The target is a bacterial endonuclease: MVYWVYILFSVNAQKRYIGQTDDLDRRVREHNDPSHNTMKFTSKHPGPWVLVYSEQYETRSEAMRRERWFKSGRGRAWLDAQGIGRASPPGAD

The starting nanobody, numbered sequentially rather than by an antibody scheme: QGQLVESGGGLVQPGGSLRLSCADAGDTFSTDSMAWYRQAPGKERELVARIFSVGFAYYADFVKGRFTISRDNAKSTLYLQMNSLKPEDTAMYYCARMTPSRSSPGRQYWGQGTRVTVSA

Backbone model:
């Protein structure tokens, strides 16, 4: 069984979303289907939601731990350092 | 896997300019995010800039408006225009391609690098 930690970005919302799933293709479709999206965060902000990063794990536990890390301050800093799921400040000097 | 070939590095004085190029023989260039990373001797590889297929870009804080990442999809070529170069910009510069494919995790593919030396 394969488990995914994944990161979506919406240019229209200027927002990053971090998630975990066992079916990445279905989950990304759900995030982008306004008639069926019940996710609290991505349903409240405009799409489209673009997959910009993912990691595979053998266990749900590993994926959940990594998801929690990405949602932490250190994990967000790491994602920012890779340029994952954030736009540069406009007119960066 | 398509090969990434960097060029345009060299020796330049502080305050000078260089334009790096990265040719990508792969057929997914227009849909991938592309990036420049750099690695100075004894340091970890660090992101310089990333450009996404939807057109937005991200720059590391140290860039401070001095560098511009761009892409030409017709030529499958990534560019980095580097202006106001400083000695601390001395590093090997690598082109990277990331395919956020659902059948393949966000795996990066790397070129061989081009050397940039900024010295008085």
């Amino acid at each position: 069984m394969v488990y995914w930690v994944y990161i979506l970005f919406s240019v229209n919302a200027q927002k990053r979303y971090i998630g975990q799933t066992d079916d990445l293709d279905r989950r990304v479709r759900e995030h982008n289907d306004p008639s069926h999206n019940t996710m609290k965060f991505t349903s409240k902000h405009p799409g489209p939601w673009v997959l910009v990063y993912s990691e595979q794990y053998e266990t749900r536990s590993e994926a959940m731990r990594r998801e929690r890390w990405f949602k932490s301050g250190r994990g967000r800093a790491w994602l920012d350092a890779q340029g994952i799921g954030r736009a540069s400040p406009p007119g960066a000097d | 896997q398509g090969q990434l070939v960097e060029s345009g590095g060299g020796l330049v004085q502080p305050g000078g300019s260089l334009r790096l190029s990265c040719a990508d023989a792969g057929d997914t260039f227009s849909t991938d995010s592309m990036a420049w990373y750099r690695q100075a001797p004894g340091k970890e590889r660090e992101l310089v800039a990333r450009i996404f297929s939807v057109g937005f870009a991200y720059y590391a804080d140290f860039v401070k408006g001095r560098f511009t990442i761009s892409r030409d999809n017709a030529k499958s070529t990534l560019y980095l225009q580097m202006n106001s170069l400083k000695p601390e910009d001395t590093a090997m510069y690598y082109c990277a391609r990331m395919t956020p494919s659902r059948s393949s995790p966000g795996r990066q593919y790397w070129g061989q690098g081009t050397r940039v030396t900024v010295s008085a």

All structures and outcomes here are computed predictions, and none has been measured.

What would you expect F52R+M98Y to do to the strength of binding, if anything?

Probably weaken it, so the starting design remains the incumbent, the best so far. Binder Phe52 rests on target Val52 and binder Met98 on target Tyr53, but the variant cannot be placed reliably. A charge may suit the valine poorly, though either substitution could be responsible.

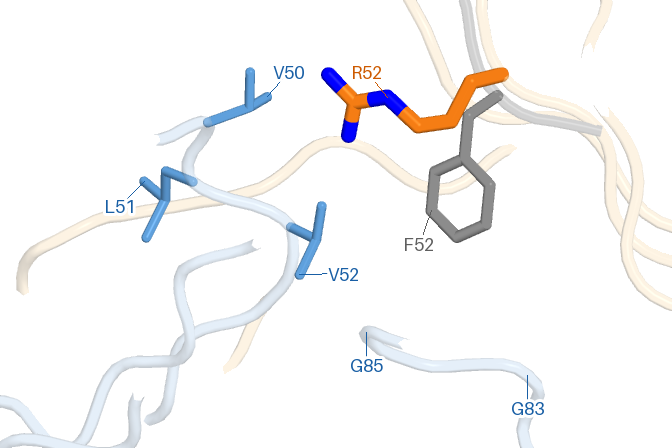
F52R overlaid on the earlier pose, with the old side chain gray, the new one orange, and target residues including Val52, Gly83 and Gly85 blue. Only one of the repeated predictions is pictured each time, with dashes for its possible hydrogen bonds; the discussion ignores those that don't recur across predictions.

Briefly, how does R50T affect binding?

It is predicted to impair it. Binder Arg50, in CDR2, hydrogen-bonds to the backbone of target Gln82, and the variant has no dependable pose. Threonine is probably too short to make that bond.

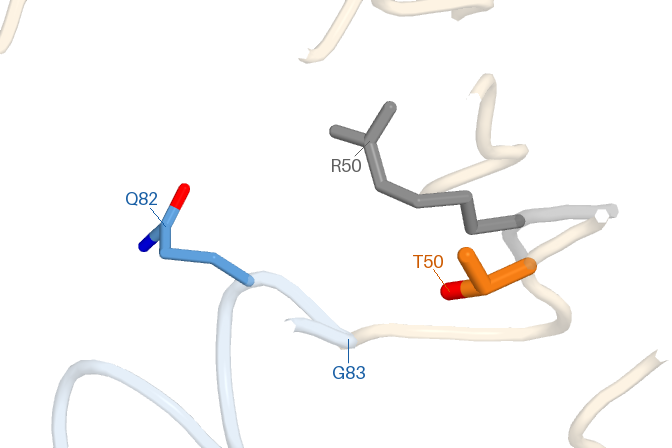
R50T beside target Gln82 and Gly83.

Is binding up, down or flat after Y58H+P105W?

Down, in the prediction. Binder Tyr58 lies against target Gly83 and Arg86, while binder Pro105 grazes target Glu55. The variant's placement is uncertain, and the smaller ring at 58 or the added bulk at 105 could be the cause.

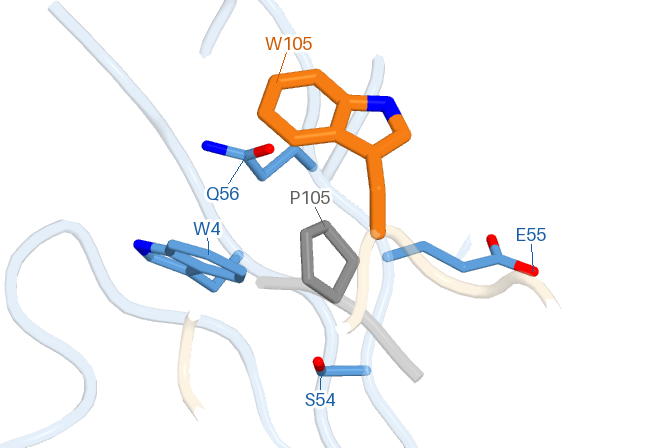
P105W overlaid on the earlier pose near target Trp4, Ser54, Glu55 and Gln56.

Is the R50K+F56Q variant expected to keep, gain or lose binding?

It is expected to lose binding, and no clear pose emerges. Lysine retains the charge of binder Arg50 but may miss its bond to target Gln82. Polar glutamine may also be a poor replacement for binder Phe56 against nonpolar target Phe9, Val11 and Ala87.

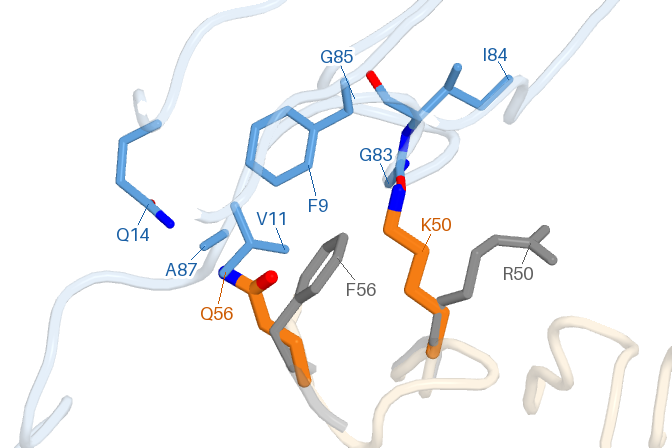
R50K+F56Q overlaid on the earlier pose near target Phe9, Val11, Gly83 and Ala87.

What happens to binding if G106Q is introduced?

Predicted binding stays about the same, and the incumbent stands. Binder Gly106, in CDR3, only brushes target Tyr53, so there may be little to lose. The variant's pose is too uncertain to show what glutamine does.

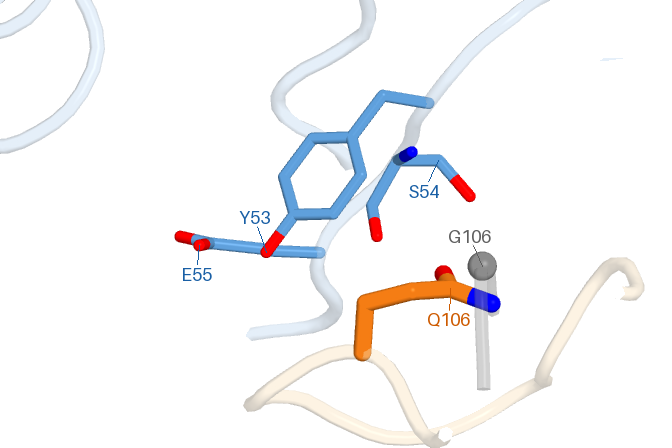
G106Q overlaid on the earlier pose near target Tyr53, Ser54 and Glu55.

Does F52Y undermine what the incumbent already does well?

No, it builds on it, with a large predicted gain, and is carried forward. Binder Tyr52, in CDR2, keeps the ring contact with target Val52 and adds hydrogen bonds to the backbone of target Gly83 and Gly85. Binder Tyr58 also gains contact with target Ala87. Glycines leave their backbone accessible, which probably lets the new hydroxyl anchor this loop.

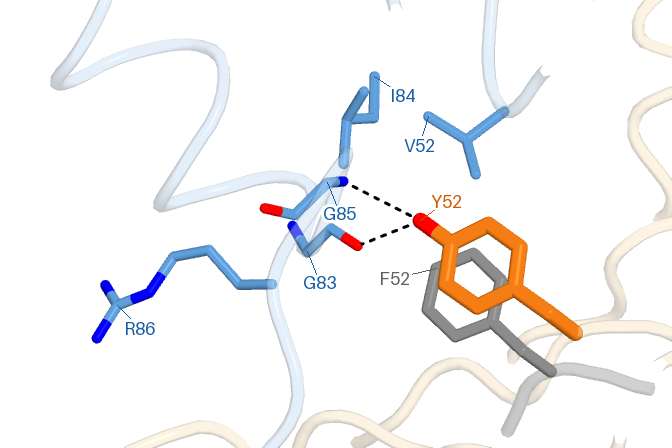
F52Y beside target Val52, Gly83 and Gly85.

What, if anything, would you expect R102N to do to binding strength?

Probably nothing, and it is not adopted. Binder Arg102, in CDR3, hardly reaches target Trp4, whereas asparagine sits against target Trp4 and Leu24 and hydrogen-bonds to Asp25. These added contacts do not explain the level result.

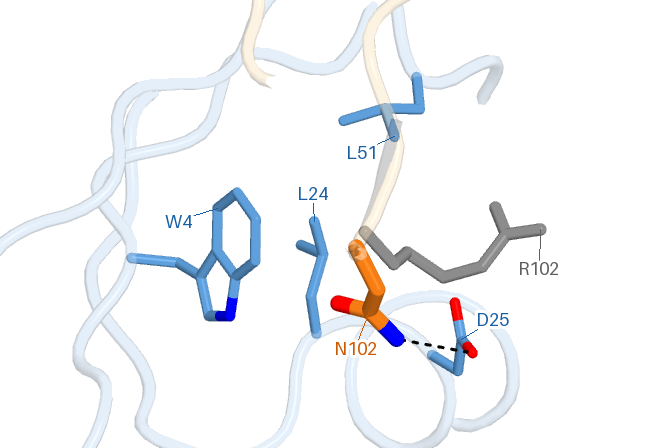
R102N beside target Trp4, Leu24 and Asp25.

In short, what does F56Y do to binding?

It impairs predicted binding. Binder Phe56, in CDR2, touches target Phe9, Val11 and Ala87, but tyrosine retains only Val11. The hydroxyl that helps at position 52 seems unwelcome on this nonpolar patch, perhaps because it finds no partner.

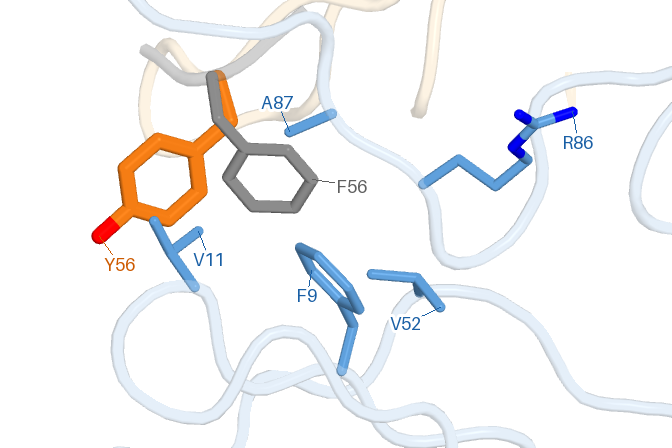
F56Y beside target Phe9, Val11 and Ala87.

Up, down or flat: where does binding go after A57K+P100S?

Up, by prediction, and this variant becomes the incumbent. Binder Lys57, in CDR2, preserves the backbone hydrogen bond with target Ser88 and adds a salt bridge to target Asp93. Binder Tyr59 and framework Thr68 also meet that aspartate, Tyr59 with a hydrogen bond. In CDR3, binder Pro100 had rested on target Val52, while serine only skims Leu51 and Val52. Lysine looks the likelier source of the gain, but this trial does not isolate it.

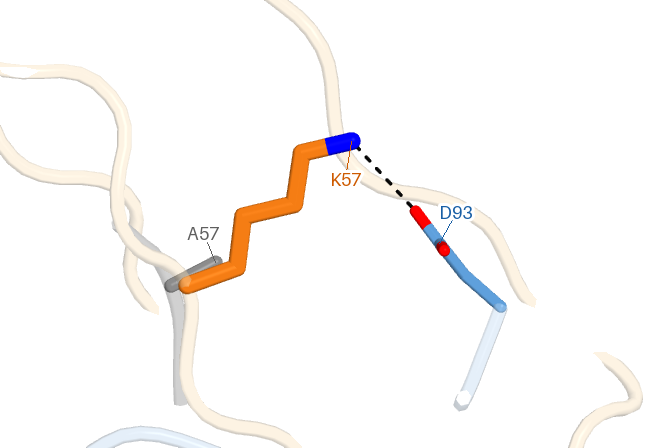
A57K beside target Asp93.

Should the R102F+S104A variant keep, gain or lose binding?

It is expected to keep about the same binding, and is not adopted. In this incumbent, binder Arg102 touches target Val28 and forms a salt bridge with Asp25. Phenylalanine gives up the bridge and spreads across target Leu24, Asp25, Val28 and Leu51, possibly an even trade. Binder residue 104 scarcely meets target Trp4 and Ser54 as either serine or alanine.

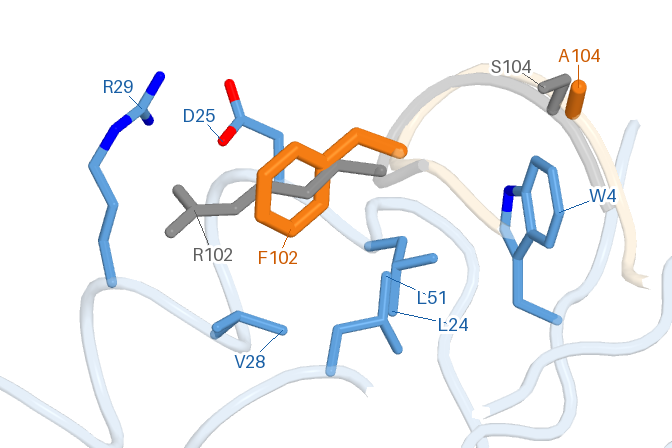
R102F+S104A beside target Trp4, Leu24, Asp25, Val28 and Leu51.

Suppose K57A+G106E is introduced. What happens to binding?

Predicted binding decreases sharply. Binder Ala57 keeps the backbone bond to target Ser88 but loses the salt bridge to Asp93, which also loses its hydrogen bond with binder Tyr59 and its contact with binder Thr68. Binder Gly106 had paired backbone to backbone with target Ser54. Glutamate instead bonds to Ser54 through its side chain and leans on target Tyr53, while binder Pro105 leaves target Trp4. Both substitutions may contribute.

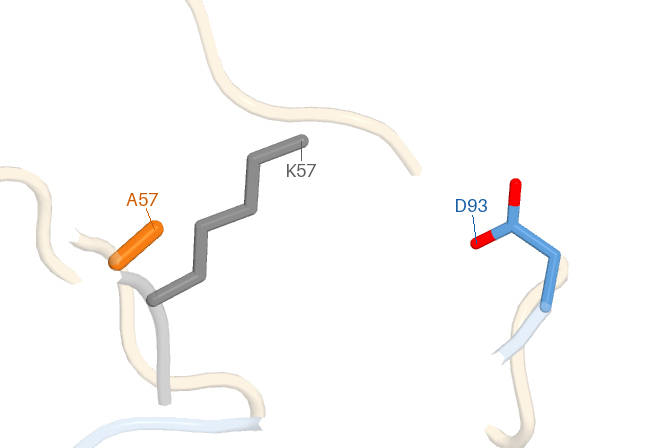
K57A beside target Asp93.

Does P105G undermine the incumbent's strengths?

Yes, it severely undermines predicted binding. Binder Pro105, in CDR3, now nestles against target Trp4, Glu55 and Gln56, and the glycine variant has no trustworthy pose. Removing the ring probably costs both contact surface and loop rigidity.

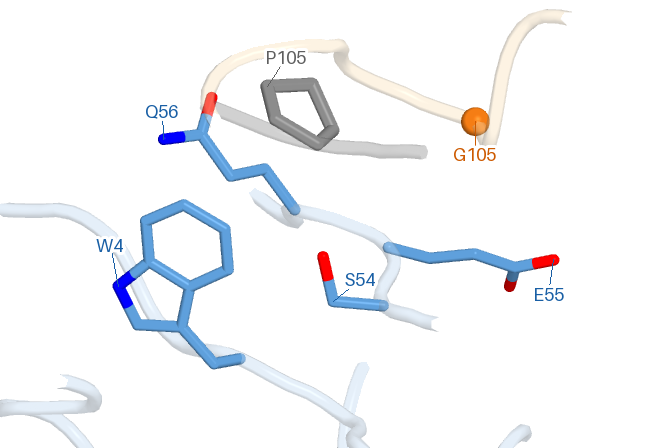
P105G overlaid on the earlier pose near target Trp4, Glu55 and Gln56.

How would you expect R50H to change binding strength, if at all?

It is expected to weaken it greatly. Binder Arg50 bonds to the backbone of target Gln82, and histidine, like threonine and lysine before it, leaves the pose in doubt. Arginine's reach and hydrogen-bonding tip both seem to matter.

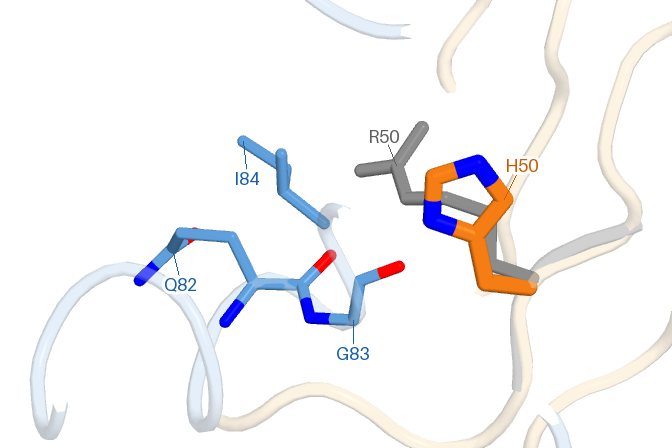
R50H overlaid on the earlier pose near target Gln82, Gly83 and Ile84.

Briefly, what does Y58F+S100N mean for binding?

It badly impairs predicted binding. Binder Phe58 still covers target Gly83, Arg86 and Ala87, while binder Asn100 trades serine's faint contact with target Leu51 and Val52 for packing and a hydrogen bond at Ser54. The pose shifts, bringing binder Phe56, Pro105 and Gly106 to target Val50, Arg66 and Glu55, respectively. Binder Tyr59 loses its hydrogen bond to target Asp93, and binder Arg102 its salt bridge to target Asp25. The shift may cost more than it gains, but neither substitution can be singled out.

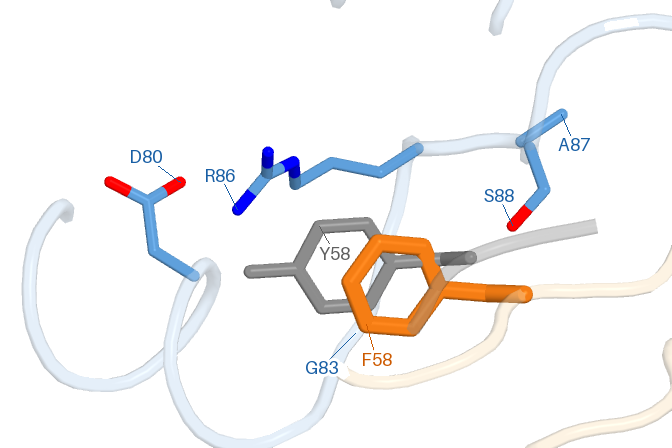
Y58F beside target Gly83, Arg86 and Ala87.

After Y52I+Y58N, is binding up, down or flat?

Far down, in the prediction, with no reliable pose. In the incumbent, binder Tyr52 touches target Val52 and bonds to the Gly83 backbone, while binder Tyr58 lies along target Gly83, Arg86 and Ala87. Isoleucine cannot supply that bond, and asparagine probably offers too little surface.

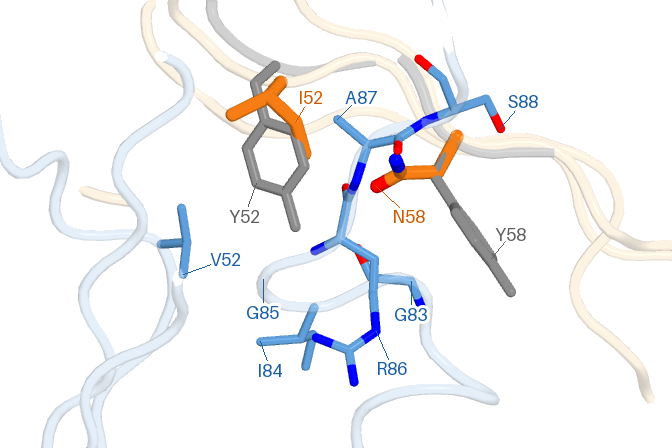
Y52I+Y58N overlaid on the earlier pose near target Val52, Gly83, Arg86 and Ala87.

Does S100I undermine what the incumbent does well against the target?

No, it builds on it, improving predicted binding, and is carried forward. Binder Ser100 only grazes target Leu51 and Val52, whereas isoleucine settles against both. Its branched hydrocarbon side chain probably matches this nonpolar stretch of strand better.

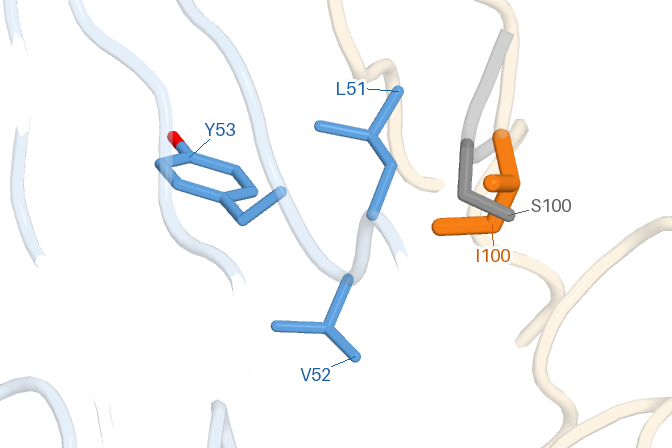
S100I beside target Leu51, Val52 and Tyr53.

The best design overall carries F52Y+A57K+P100I and is predicted to bind far better than the start, with a confidently modelled interface: QGQLVESGGGLVQPGGSLRLSCADAGDTFSTDSMAWYRQAPGKERELVARIYSVGFKYYADFVKGRFTISRDNAKSTLYLQMNSLKPEDTAMYYCARMTISRSSPGRQYWGQGTRVTVSA

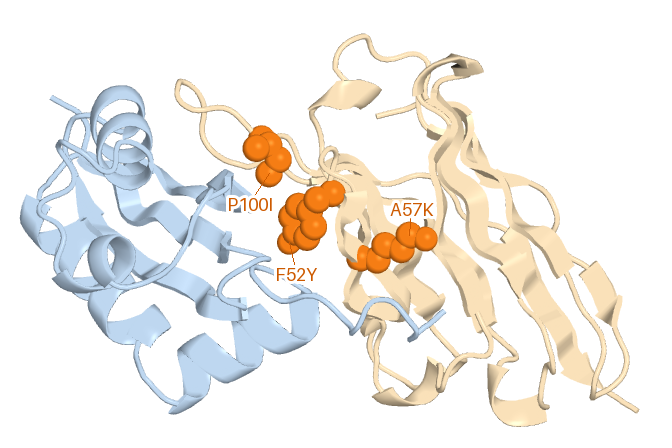
The whole final complex, with the target pale blue, the binder pale orange, and side chains that differ from the start as orange spheres.

The predictions favor a binder whose CDR2 holds the target from Gln82 to Asp93. On the binder, that means Arg50 and Tyr52 for hydrogen bonds to the target backbone, Tyr58 for packing along the loop, and probably a positive Lys57 facing target Asp93. Binder position 56 does best with phenylalanine's nonpolar ring against target Phe9, Val11 and Ala87.

In CDR3, they favor hydrophobic Ile100 against target Leu51 and Val52, rigid Pro105 against target Trp4, Glu55 and Gln56, and possibly Gly106 for backbone pairing with target Ser54. Binder positions 102 and 104 tolerate the substitutions tried. The predictions argue against replacing binder Arg50, adding polarity at 56, putting glycine at 105, or removing the rings at 52 and 58 together.